Q: The target is the VRR-NUC domain-containing protein from Pectinatus.

Target sequence: MLERDLEHKFKKEVQKRLNAFVWKFVSPGIAGVPDRLVILPNGRCIFAELKKEGETLRPLQLYRRQQLQKMGMAVWVIDSNEKIREFINAYKV

Starting minibinder: MKKENLSKKFTAENFEKAMKKFAKLAEKKGKGKDDVLKLLKQILLSIEKNLVEAYEEEDGDDGGSEAQAKFMKDVAKAVKKLIKKLKKKS

A: Every structure and binding outcome here is a computed prediction, with no measurement behind it.

Q: Should the binder substitutions K9N, F15L, D35L and L39A go into affinity maturation?

A: No; they seem to undermine predicted binding severely, so the start remains the reference. Binder Phe15 rests on target Ile39 and Cys45, and binder Leu39 on target Leu68, Met71 and Met73. Shrinking both may cost hydrophobic packing, but this design has no reliable pose to confirm that.

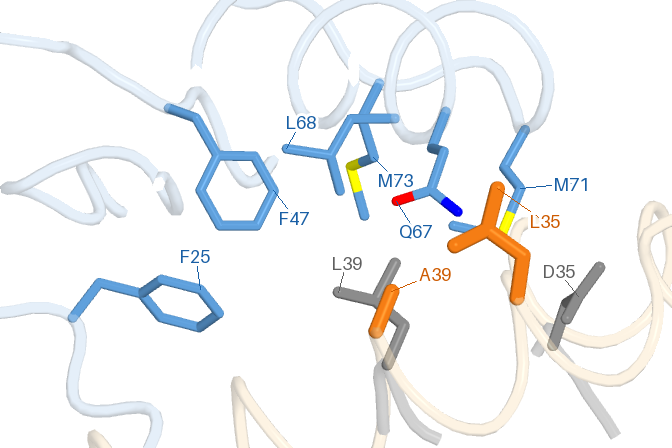
L39A and D35L are overlaid on the reference pose near target Leu68, Met71 and Met73, with old side chains gray, new ones orange and target residues blue. Here and below, any dashes link polar atoms that lie close in one sampled model; the text goes by what most predictions agree on, which may be fewer bonds.

Q: M1Y with N14M: good idea or bad idea for binding?

A: Bad idea; predicted binding drops, and the reference stays. Binder Met1 has no lasting contact, and Asn14 only grazes target Pro41, Asn42 and Gly43. The new design cannot be placed with confidence, and those faint contacts don't explain the loss.

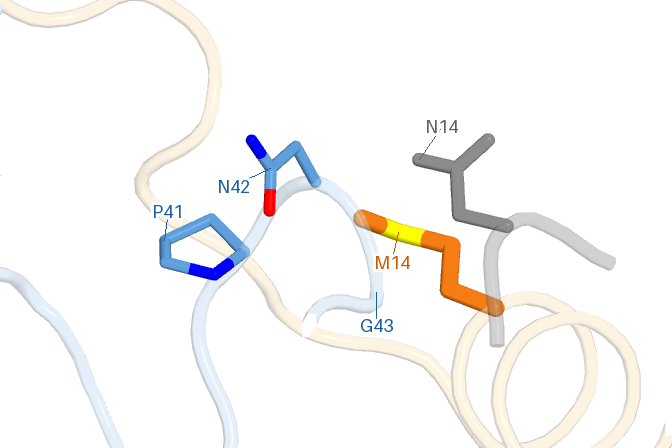
N14M is shown beside target Pro41, Asn42 and Gly43.

Q: Do K31N, D35L and L39Y leave binding intact?

A: Yes, and they improve predicted binding, making this the reference. Binder Asn31 removes a positive charge near target Lys70, and Leu35 lies against target Gln67 and Met71, where aspartate hardly reached. Binder Tyr39 gives up target Met73 but reaches Ile30 and Val33 and hydrogen-bonds to Gln67. Less repulsion and fuller packing may both contribute.

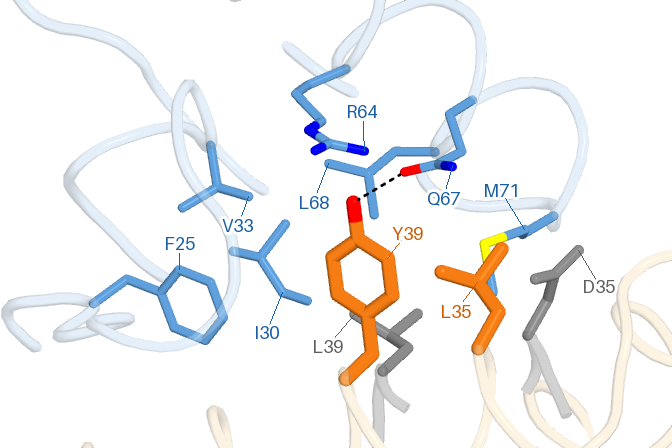
L39Y and D35L are shown with target Ile30, Val33, Gln67 and Met71.

Q: After M1N, F22A, K29N and Y39W, does the binder attach better?

A: Yes, it is predicted to attach better, and all four carry forward. Binder Trp39 keeps the hydrogen bond to target Gln67, and its broader ring trades Ile30 for Phe25 and Arg64. Binder Asn29 bonds to the backbone of target Lys70, which lysine only brushed, while Ala22 keeps target Met71 but loses Met73. No single substitution can take the credit.

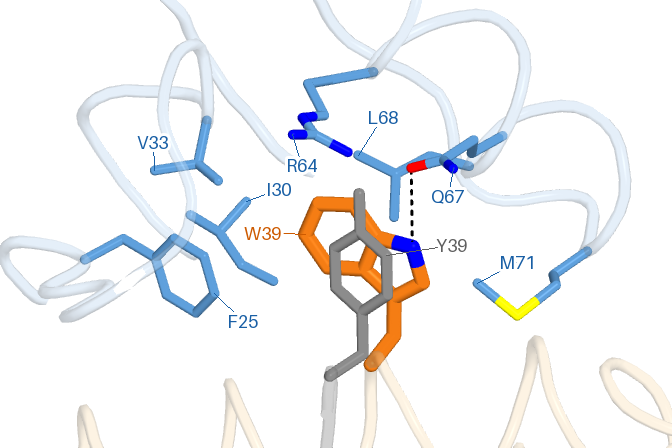
Y39W is shown among target Phe25, Val33, Arg64, Gln67 and Leu68.

Q: So if I introduce L25Y and N29Q, does binding go down?

A: No, it holds steady in the prediction, and the reference stays. In the binder's first helix, Tyr25 adds contact with target Gly72, while Gln29 loses the hydrogen bond to target Lys70. The two effects may cancel.

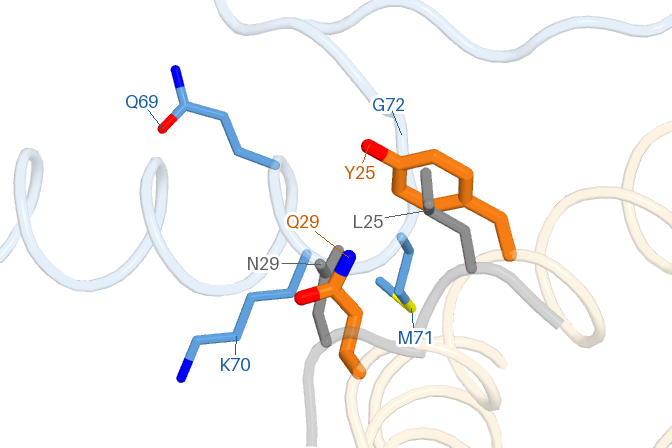
L25Y and N29Q are shown near target Lys70, Met71 and Gly72.

Q: Should K9R and K38V go into affinity maturation?

A: Optional; predicted binding seems unaffected, and neither is kept. Binder position 9 just skims target Pro41 either way. Binder Val38 removes a like charge near target Arg64 but mostly withdraws from Ile30, perhaps an even trade.

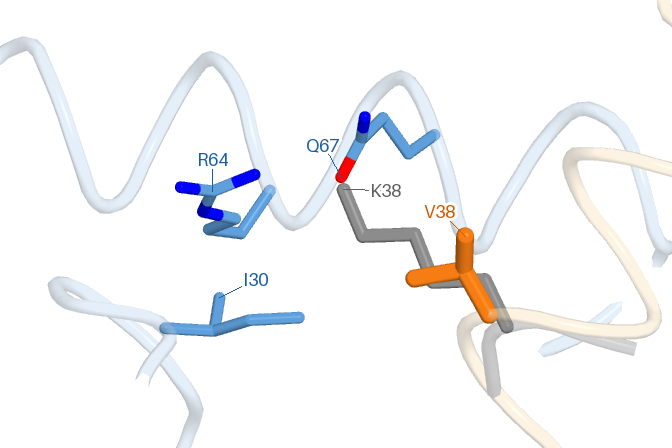
K38V is shown with target Ile30, Arg64 and Gln67.

Q: A26G with M72I: good idea or bad idea?

A: Good idea; predicted affinity rises, and this becomes the reference. Binder Gly26 loses alanine's backbone hydrogen bond to target Lys70 in this model, and Ile72 meets target Trp23 as methionine did. Neither explains the gain. Shifts elsewhere may: binder Phe10 gains target Phe21 and Pro41, and binder Asn31 bonds to the backbone of target Gln67, although some packing on Met71 and Leu37 goes.

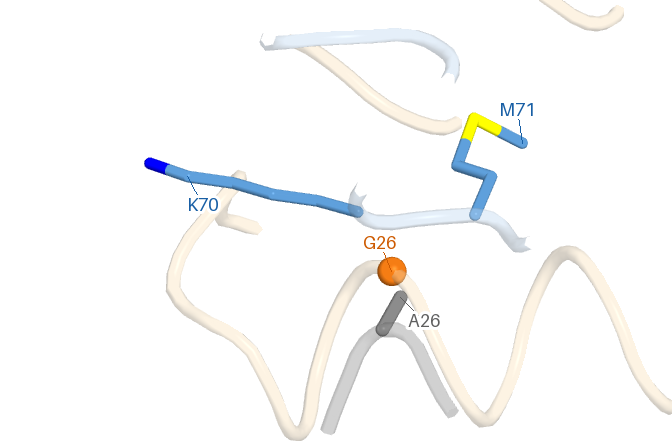
A26G is shown beside target Lys70 and Met71.

Q: Do L6Y, F10L, L25T and N50D leave binding intact?

A: No, they badly impair predicted binding and are dropped. No dependable pose emerges. In the reference, binder Leu6 has no regular partner, but Phe10 covers the target patch around Phe21 and Pro41, Leu25 meets target Met71, and Asn50 meets target Trp23. Smaller side chains, or a charge against that ring, could be responsible.

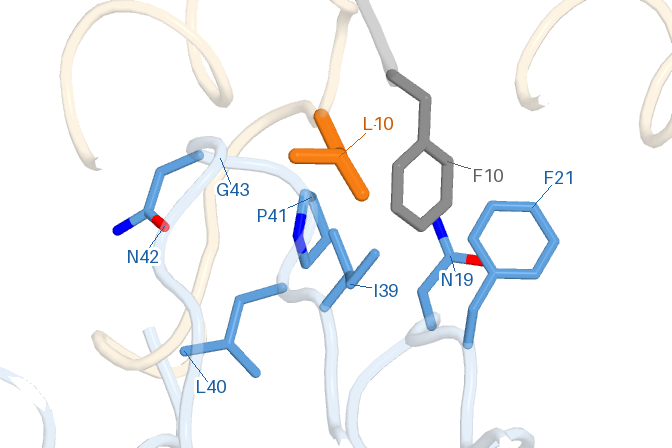
F10L is overlaid on the reference pose near target Asn19, Phe21, Leu40 and Pro41.

Q: After L45I and N50L, does the binder attach better?

A: No, it is predicted to attach far less well, so the reference stands. Binder Ile45 still touches target Pro28, and Leu50 still touches target Trp23, while binder Ile43 loses target Met73. These contacts hardly explain so large a fall, though asparagine's polar amide may matter.

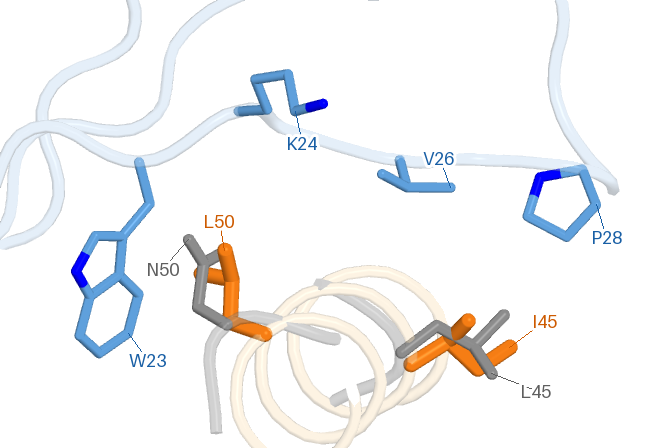
N50L and L45I are shown with target Trp23, Lys24, Val26 and Pro28.

Q: If I introduce Q42S and I72L, does binding go down?

A: No, modelled binding holds steady, and the reference is unchanged. Binder Ser42 keeps glutamine's hydrogen bond to target Ser27, packing against Phe25 instead of Ile30, and binder Leu72 still covers target Trp23. Both appear to preserve the chemistry needed there.

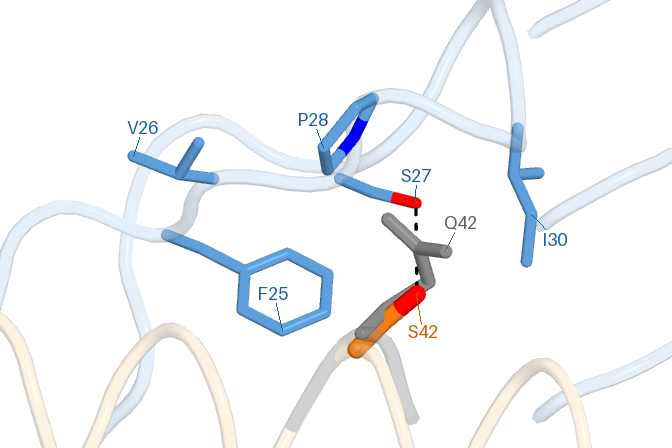
Q42S is shown with target Phe25, Ser27 and Ile30.

Q: Should N31Q and N50I go into affinity maturation?

A: No; they seem to undermine predicted binding greatly and are left out. The longer Gln31 in the binder's loop stays against target Lys70 but loses the backbone hydrogen bond to Gln67. Binder Ile50 remains on target Trp23, without a polar group. Either change could be costly.

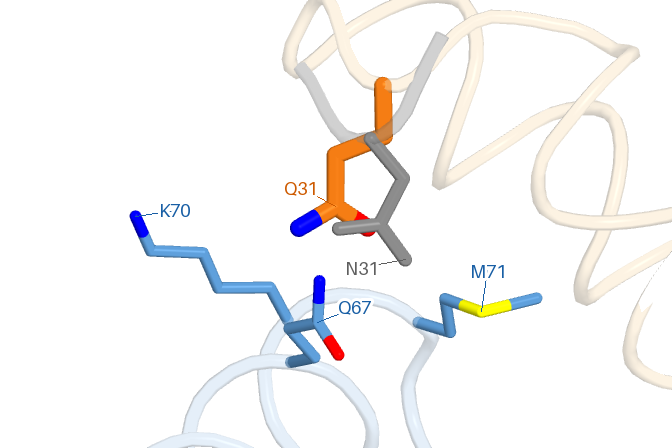
N31Q is shown near target Gln67, Lys70 and Met71.

Q: T11M with S46T: good idea or bad idea?

A: Good idea; computed affinity rises, giving a new reference. Binder Thr11 had no stable contact, whereas Met11 spreads over target Phe21, Ile39, Leu40 and Pro41, partly replacing binder Phe10. Binder Thr46 keeps serine's hydrogen bond to the backbone of target Val26 and, with an extra methyl group, also meets Trp23. Binder Asn50 now hydrogen-bonds to that tryptophan too. Better coverage of both hydrophobic patches plausibly helps.

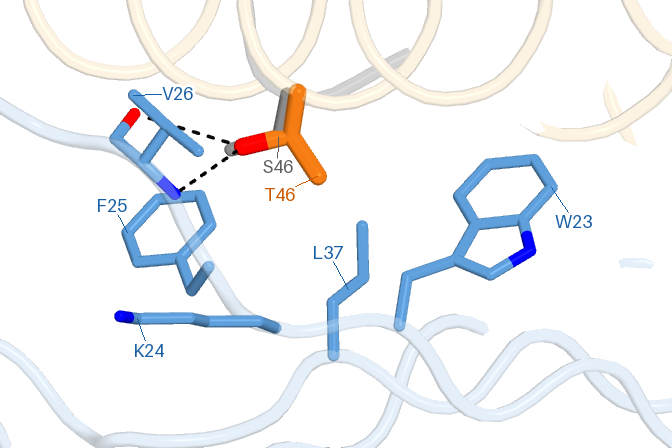
S46T is shown with target Trp23, Phe25 and Val26.

Q: Do K3F and W39Y leave binding intact?

A: No, they sharply impair predicted binding, and neither is kept. Binder Tyr39 retains the hydrogen bond to target Gln67 but loses Phe25, Val33 and Arg64, suggesting that tryptophan fills this site better. However, binder Phe3 newly settles on target Phe21 while binder Lys8 leaves it, so K3F may share the blame.

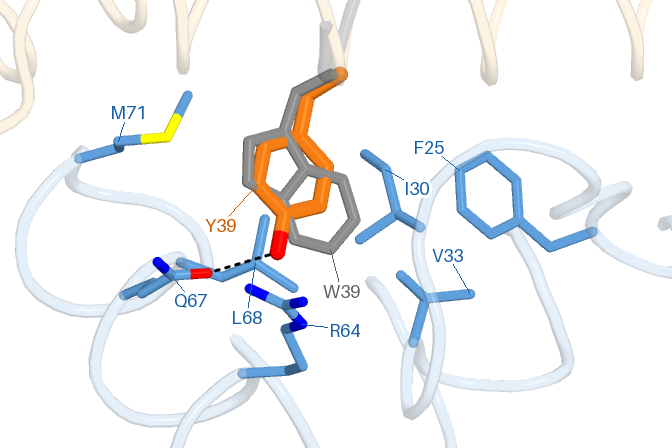
W39Y is shown among target Phe25, Val33, Arg64 and Gln67.

Q: After N31Y and I47S, does the binder attach better?

A: No, it is expected to attach less well, and the reference stays. Binder Tyr31 gains target Met71 but forfeits the backbone hydrogen bond to Gln67. Binder Ser47 offers target Trp23 less nonpolar surface than isoleucine, and binder Asn50 loses its bond to that ring. The added packing apparently cannot compensate.

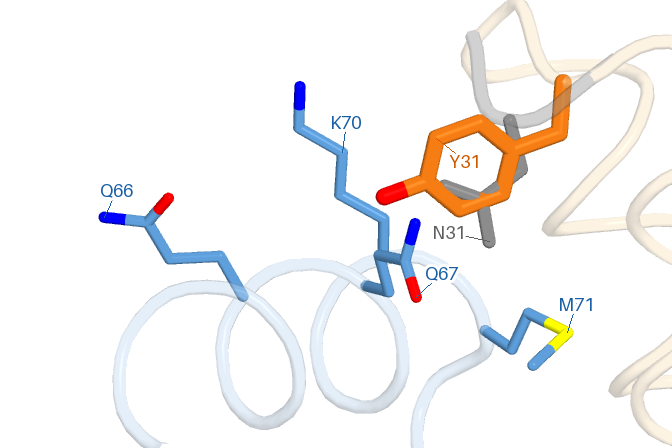
N31Y is shown beside target Gln67, Lys70 and Met71.

Q: So if I introduce F15L, I43Y and K49R, does binding go down?

A: Yes, predicted binding drops steeply, and the design is set aside with no trustworthy pose. Binder Ile43 sits against target Phe25 and Phe47, where a bulky, polar-tipped tyrosine may not fit. The design also alters binder Phe15, on target Ile39 and Cys45, and binder Lys49, on target Val26, so the cause is uncertain.

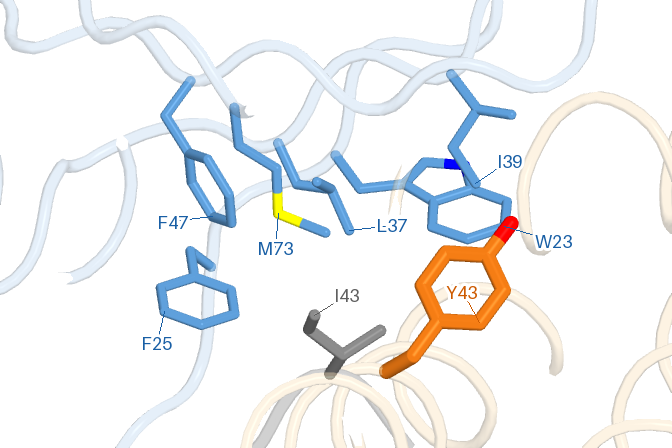
I43Y is overlaid on the reference pose near target Phe25, Leu37 and Phe47.

Q: Should K3F and M19Q go into affinity maturation?

A: No; they seem to weaken modelled binding drastically, so the reference holds. Binder Met19 lies against target Met73, a nonpolar contact that an amide may suit poorly. Binder Lys3 has no consistent contact, but without a credible pose its replacement cannot be cleared.

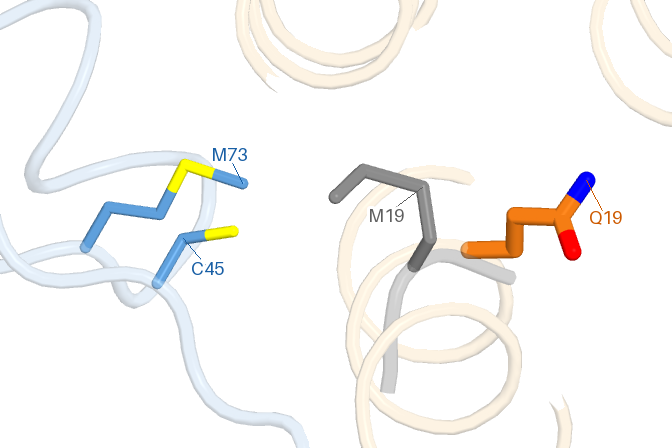
M19Q is overlaid on the reference pose beside target Cys45 and Met73.

Q: N31L with F71W: good idea or bad idea?

A: Bad idea; predicted binding drops, and both are discarded. Binder Leu31 adds target Met71 but loses the backbone hydrogen bond to Gln67. Binder Trp71 keeps target Phe21 and adds Ile39, while binder Lys8 loses its contact there. Extra hydrophobic contact again may not repay a lost hydrogen bond.

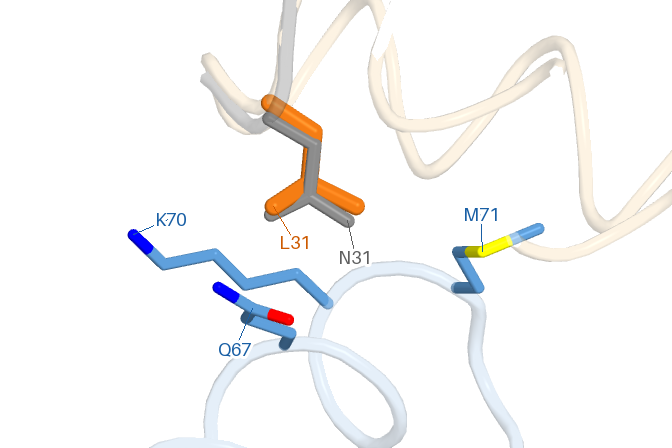
N31L is shown with target Gln67, Lys70 and Met71.

Q: Do L35D, Q42S and F71I leave binding intact?

A: Yes, predicted binding is essentially untouched, and the reference stays. Binder Asp35 mostly lets go of target Gln67, which also loses its hydrogen bond from binder Trp39. Binder Ser42 bonds to target Ser27, where glutamine in this reference bonds to the Gly29 backbone, and binder Ile71 still meets target Phe21. Gains elsewhere, such as binder Thr46 on target Leu37, may offset the losses.

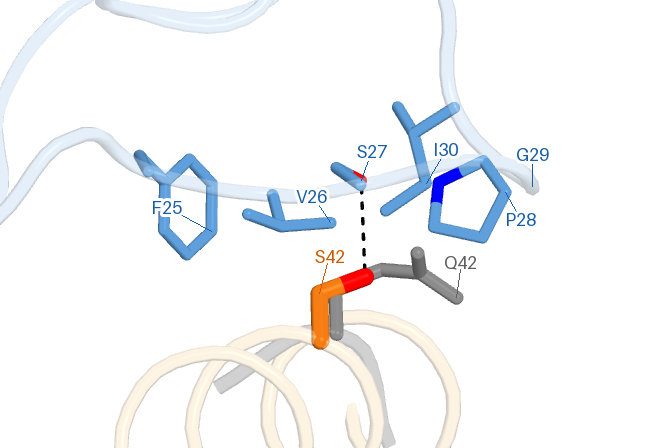
Q42S is shown near target Phe25, Ser27, Gly29 and Ile30.

Q: After K2N, K3F and N50G, does the binder attach better?

A: No, it is predicted to attach much less well, and none is kept. Binder Lys2 and Lys3 make no persistent contact, whereas Asn50 both packs against and hydrogen-bonds to target Trp23. Glycine removes that side chain and may loosen the helix. That is only an inference, since the pose is unresolved and K3F also appears in other steep losses.

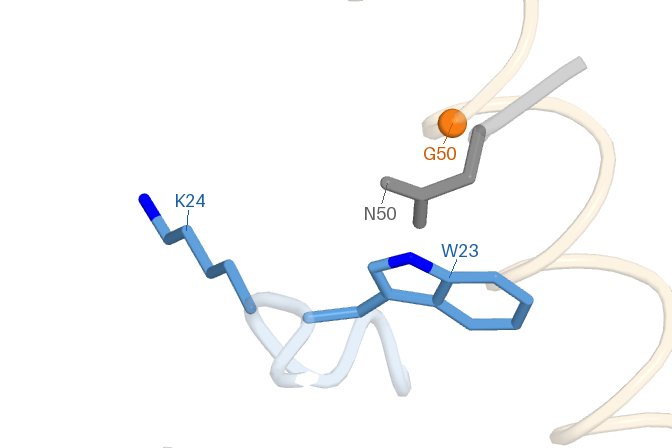
N50G is overlaid on the reference pose beside target Trp23 and Lys24.

Q: Which design is best overall?

A: The reference that gains T11M and S46T, which is predicted to bind far better than the start. It carries M1N, T11M, F22A, A26G, K29N, K31N, D35L, L39W, S46T and M72I.

Final sequence: NKKENLSKKFMAENFEKAMKKAAKLGEKNGNGKDLVLKWLKQILLTIEKNLVEAYEEEDGDDGGSEAQAKFIKDVAKAVKKLIKKLKKKS

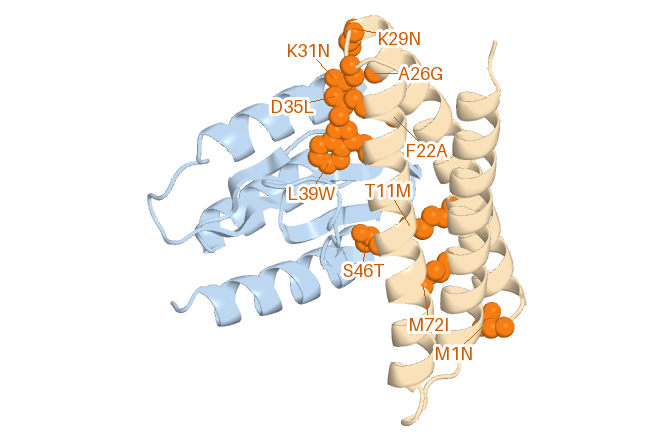
The final complex is shown with the target pale blue, the binder pale orange and side chains that differ from the start as orange spheres.

Q: What does this target want from a binder?

A: The predictions favor broad hydrophobic coverage with well-placed hydrogen bonds, though the substitutions come in groups, so individual roles are inferred. On the binder's second helix, they favor a large aromatic, Trp39, spanning target Phe25, Val33, Leu68 and Met71, with aliphatic Ile43 and Ile47 nearby. Binder Thr46 bonds to the backbone of target Val26, and binder Asn50 to target Trp23.

On the first helix, nonpolar Met11, Phe15 and Met19 cover target Phe21, Ile39, Cys45 and Met73. Short, neutral amides at binder positions 29 and 31 suit the backbone of target Lys70 and Gln67. There is more latitude at binder position 42, which takes glutamine or serine, and at 71 and 72, where isoleucine and leucine respectively also serve against target Phe21 and Trp23.

The predictions disfavor designs that replace binder Asn31 or Asn50, shrink Phe15 or Trp39, put polar groups at 19, 43 or 47, or include K3F. A positive charge next to target Lys70 also looks best avoided.